User: What surface does this nanobody cover on its target, the ASPIC/UnbV domain-containing protein from an Acidobacteriota bacterium?

The target, possibly one domain of the protein: MNGPAYLLRNDGGNADHWMEIKTVGRESNRDGIGARVEVRTGAERQIDEVRSGGSYLSQNDLRLHFGLGSHVMVDEVTLRWPSGRVDRLRKVPANRLIIVEEGKGLVRAQP

The starting nanobody: QVQLVESGGGLVQPGRSLRLSCAASGYDLSYNDLAWYRQAPGKQRELVASIYTFGITEYADSVKGRFTISRDNGKNTVYLQMNSLKPEDTAVYYCNVFDTDYWGQGTQVTVSS

The two are predicted to dock like this:
């Protein structure tokens, strides 16, 4: 095989599920910078914060990425916005980008 | 000003069906997880059925196979189809938007011979 060891680096991919989350602020700033997002799968919880990128050249990726392991569904997504608002989504299928607007919840999903 | 209005309750004989409706005004149900609860006299309110934004539904064990929750986002309404009704289904039924204090006034369902 002349290509990179791409398949070897993705050996976990057949069982590893994921979710990406993009935030759209309303009362908060438009990109939702500063929103804290918690993802729960079973008893496991992961939390991350929407931040502007570390360098100016990388700021285009404001999406949060969560690895879900073998879970095909997220039981709960909690978004705590800079405004103080809390939004929640439940029973969200894995392996997609979800776009969440402050005050509306889910507005779009892309597998 | 958010208002949820349940309707469709009544007195029916066992084995019959009812369809409950919950219409919302001042709030868009399309983006929210929704539920039906019920409360019988002297009992705590219990979750009956849930419908989530992605269309997944869940039911209490006591109603599985008999009740179906659905939603019509165009009418801003959630429904509960109740088939094969039993006397133990007698209760006031409420709709609710999860994680909010938005509740309807309730609609009475009485199942009796």

Expert: It covers mainly strands near the target's C-terminal end, where the basic R88, R90 and K91 lie beside a nonpolar patch that includes V92, P93 and L106. All complexes here are modelled, and the outcomes drawn from them are predictions rather than measurements. Numbering is sequential along each chain, with no antibody scheme. Each variant is compared with the reference, the best design so far.

User: What happens with Y31→T and D99→G in the binder?

Expert: Predicted affinity is far lower. Y31 rests against the target's K104 and V107, while D99 touches R88 and forms a salt bridge with R90. The variant has no reliable placement, and either the lost ring or the lost charge could be responsible.

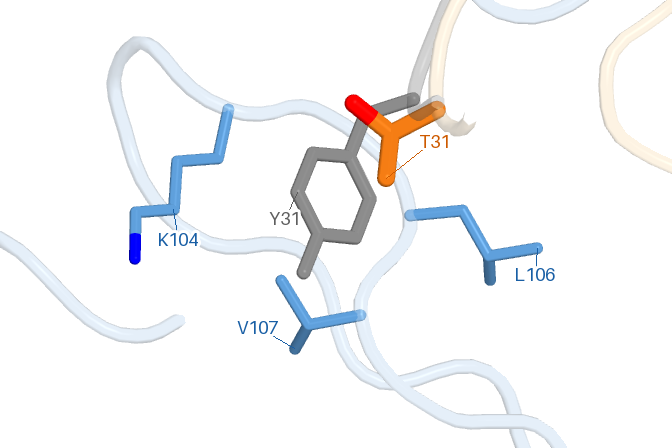
Y31→T is overlaid on the earlier pose near target K104, L106 and V107, with the old side chain gray, the new one orange and target residues blue. These views use one predicted model apiece and draw its polar contacts as dashes; some don't hold up in repeat predictions, and the text doesn't count them.

User: How about F54→L with D99→E?

Expert: This is expected to be a weaker binder. F54 sits among the target's V92, P93, R96, L106 and A109. Leucine stays nonpolar and glutamate stays acidic, so shape or reach may matter, but the new arrangement is too uncertain to tell at which position.

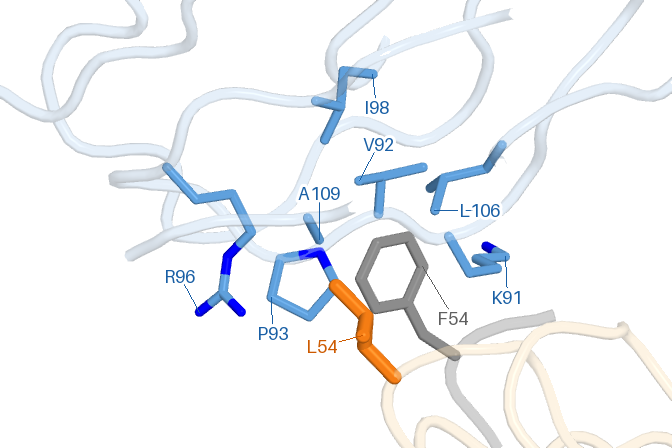
F54→L is shown with target residues including V92, P93, R96 and L106.

User: What does N32→R do?

Expert: It is superior by the score and becomes the reference. In CDR1, N32 makes no lasting contact, whereas arginine hydrogen-bonds to the backbone of the target's K104. Its longer side chain probably spans a gap that asparagine cannot.

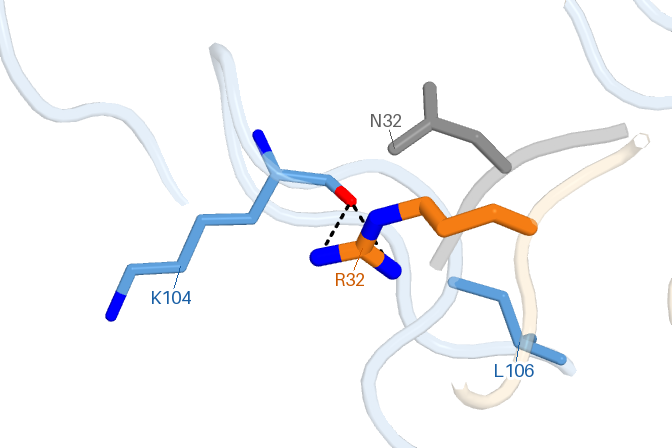
N32→R is shown with target K104 and L106.

User: And D33→P with D99→K?

Expert: Predicted affinity drops sharply. Both binder aspartates form salt bridges with the target's R90, and D33 also hydrogen-bonds to its backbone. No trustworthy complex emerges, plausibly because proline removes one acid while lysine puts a positive charge beside the arginine.

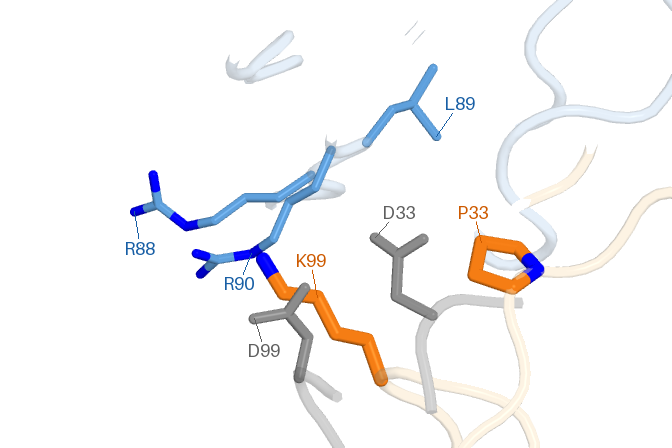
D33→P and D99→K appear with target R88, L89 and R90.

User: What about D28→E with Y31→F?

Expert: The variant is about level by the score, so the reference stays. Neither acid at position 28 holds a contact, and either ring at 31 lies against the target's L106, suggesting the hydroxyl is dispensable. The binder's R32 gains a hydrogen bond to the backbone of target G103, without evident benefit.

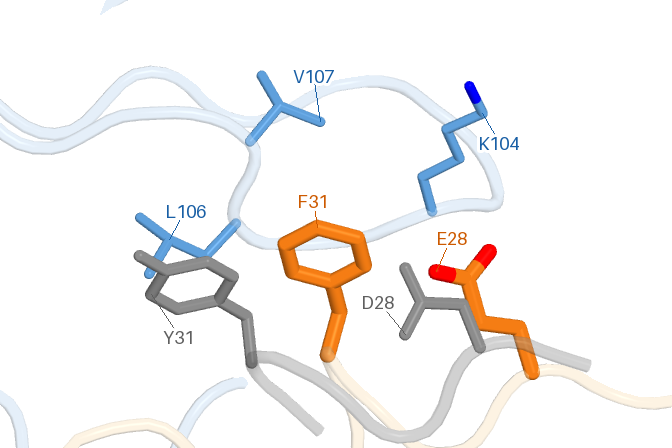
Y31→F and D28→E appear with target K104, L106 and V107.

User: How does S30→R fare?

Expert: Predicted affinity is essentially unchanged, and the mutation is not kept. Neither serine nor arginine at this CDR1 position engages the target consistently.

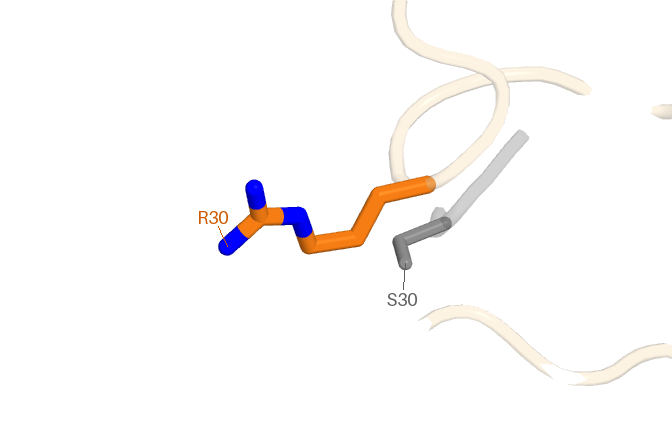
S30→R is shown with no target residue near enough to draw.

User: What about R32→N with L34→M?

Expert: This is expected to be a much weaker binder, with no dependable pose. It gives up the arginine that bonds to the backbone of target K104. Yet the starting design docks with asparagine there, so methionine probably adds harm. L34 has no stable target contact, so any such effect may come through the binder's own packing.

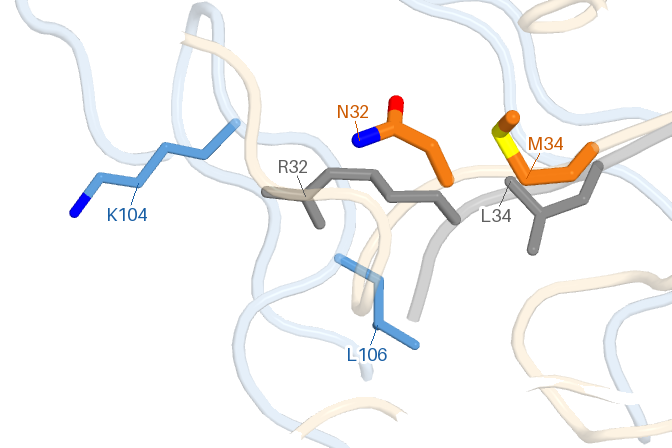
R32→N and L34→M appear with target K104 and L106.

User: And R32→Y with D99→Q?

Expert: It is far inferior by the score. In the reference, R32 bonds to the backbone of target K104 and D99 pairs with target R90. Tyrosine may not reproduce that bond, and glutamine has no charge for a salt bridge, but the variant cannot be placed reliably.

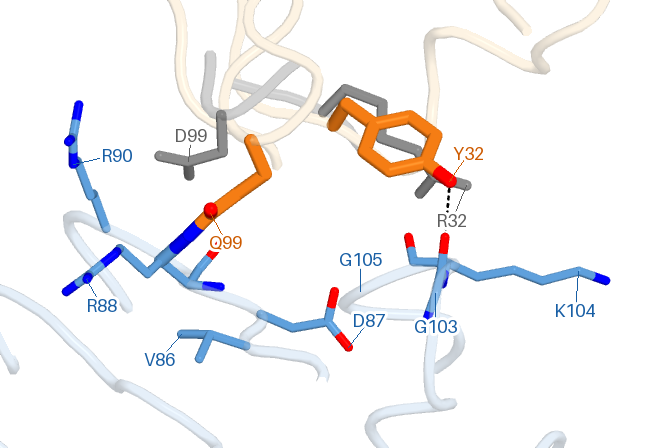
R32→Y and D99→Q appear with target residues including D87, R88, R90 and K104.

User: What does Y52→F do?

Expert: Predicted affinity holds about steady, and tyrosine stays. Both rings at this CDR2 position lie against the target's R90 and K91, so the hydroxyl seems to add little.

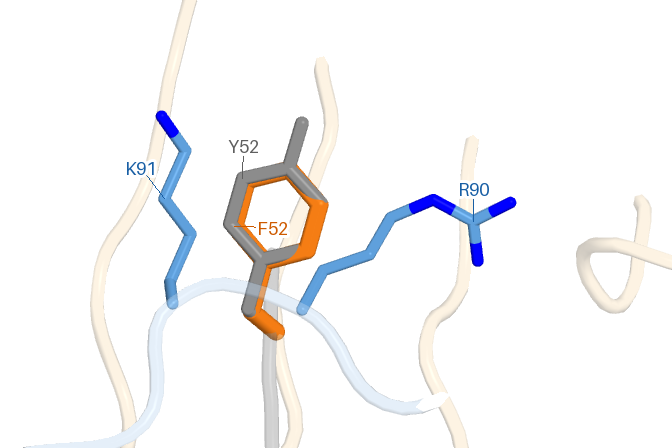
Y52→F is shown with target R90 and K91.

User: And Y52→L?

Expert: Predicted affinity is lower. Leucine still touches the target's R90 and K91, but their salt bridges with the binder's D99 and E58 disappear, as does the contact of F54 with target R96. New contacts from the binder's Y31 and R32 do not compensate. A flat ring may hold the long basic side chains in place for their acidic partners.

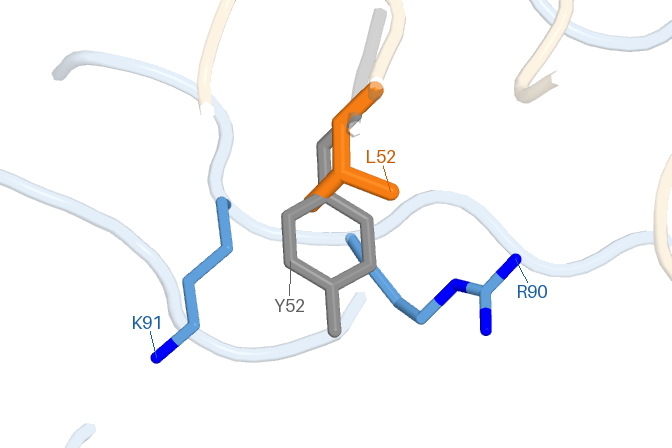
Y52→L is shown with target R90 and K91.

User: How about F54→N with I56→H?

Expert: The pair is far inferior by the score and yields no convincing complex. F54 covers the target's nonpolar patch, and I56 leans on target M73 and K91. More polar replacements probably suit these surfaces poorly, though their effects cannot be separated.

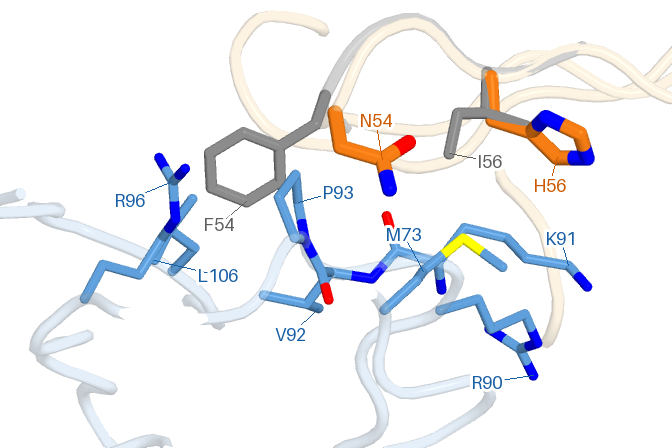
F54→N and I56→H are overlaid on the earlier pose near target residues including M73, K91, P93 and L106.

User: What about I56→L with D99→G?

Expert: Predicted affinity is much lower, and the binder's position is uncertain. Leucine alters the branching that meets the target's M73 and K91, while glycine removes the acid paired with R90. The lost charge looks more drastic, but neither mutation is isolated.

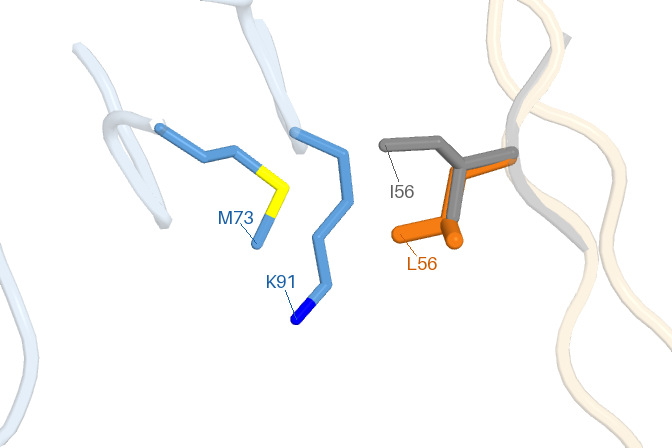
I56→L is overlaid on the earlier pose near target M73 and K91.

User: And Y52→E with D99→E?

Expert: This is expected to be a far weaker binder. It loses the ring against the target's R90 and K91 and lengthens the acid that pairs with R90. With no credible pose, one can only infer that extra negative charge does not make up for altered fit.

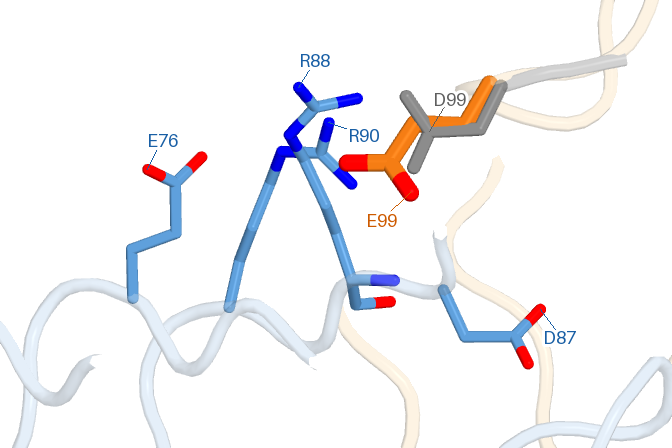
D99→E is overlaid on the earlier pose near target E76, D87, R88 and R90.

User: What happens with S30→R and F98→E?

Expert: Predicted affinity is far higher, and this becomes the reference. In CDR3, F98 lies against the target's R90, whereas E98 only grazes it, and the binder's R30 just brushes target L106. CDR1 also settles differently: Y27 hydrogen-bonds to the backbone of target K104, and Y31 trades packing against L106 for packing against K104 and a backbone-to-backbone hydrogen bond with L106.

Since S30→R alone changes little, F98→E probably drives the gain, though it may need R30. An acid plausibly suits this basic area, but its slight direct contact does not explain so large an effect.

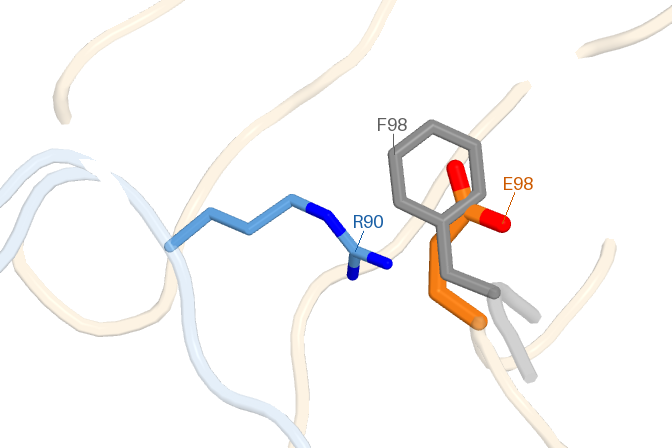
F98→E is shown with target R90.

User: What does Y31→F do in this setting?

Expert: It is comparable by the score, so tyrosine stays. Phenylalanine keeps the contacts with the target's K104, G105 and V107 and the backbone bond with L106, none of which appears to need the hydroxyl.

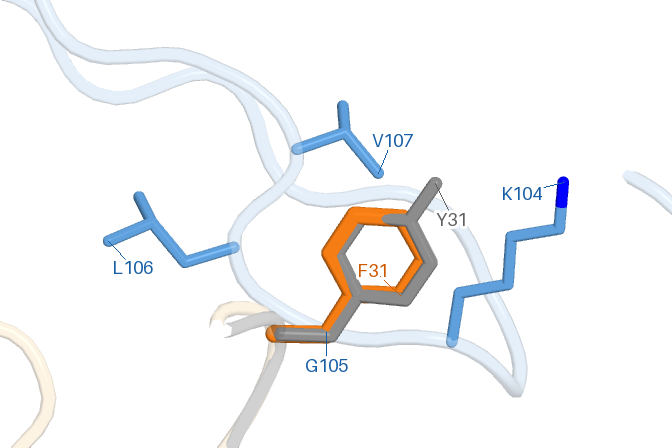
Y31→F is shown with target K104, G105, L106 and V107.

User: And D99→A?

Expert: Predicted affinity is far lower. In the reference, D99 forms salt bridges with both R88 and R90 of the target, while alanine merely skims V86 and R88. This single mutation shows the aspartate's importance, probably through charge pairing, and fits the losses in every other variant that replaces it.

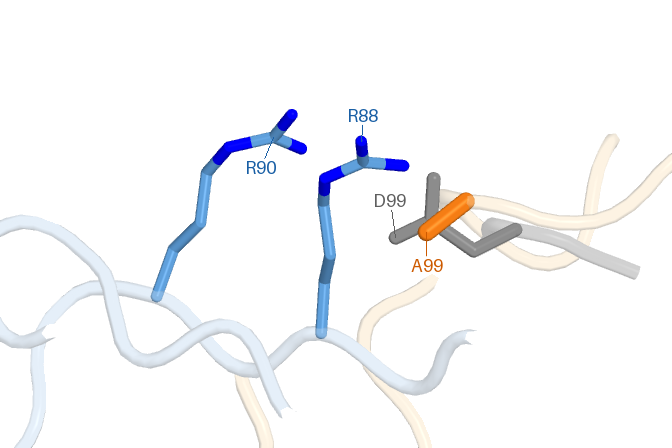
D99→A is shown with target R88 and R90.

User: Which design is best overall?

Expert: The one carrying S30→R, N32→R and F98→E. It is expected to be a much stronger binder than the start, with moderate confidence in its modelled interface.

Its sequence: QVQLVESGGGLVQPGRSLRLSCAASGYDLRYRDLAWYRQAPGKQRELVASIYTFGITEYADSVKGRFTISRDNGKNTVYLQMNSLKPEDTAVYYCNVEDTDYWGQGTQVTVSS

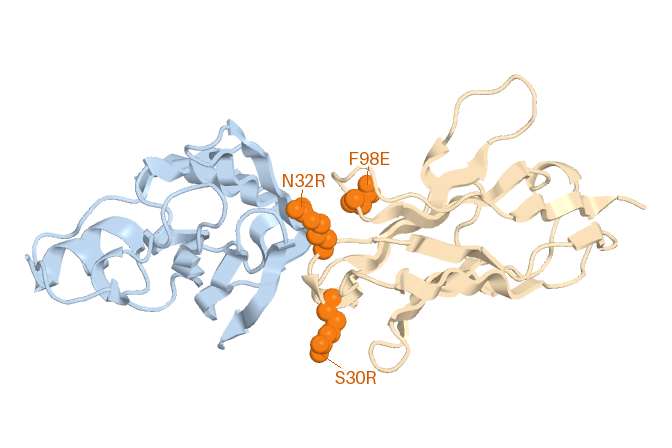
The whole final complex shows the target in pale blue and the binder in pale orange, with side chains that differ from the start as orange spheres.

User: What does this target want from a binder?

Expert: The predictions favor acids facing its basic strands: the binder's D99 with target R88 and R90, D33 with R90, and E58 with K91, plus glutamate nearby at 98. The evidence is clearest for D99.

They also favor arginine at binder position 32, which in the best design reaches the backbone of target G103 and K104 and pairs with D87, despite the like charge of R85 close by. Aromatic rings suit binder positions 31 and 52, where tyrosine and phenylalanine perform alike. The binder's F54 covers the nonpolar patch and I56 rests on target K91, although both are changed only in double mutations.

The predictions argue against replacing D99 or removing the ring at 52. Less certainly, they disfavor shrinking 31 or 54, making 54 and 56 polar, putting proline at 33, or disturbing L34.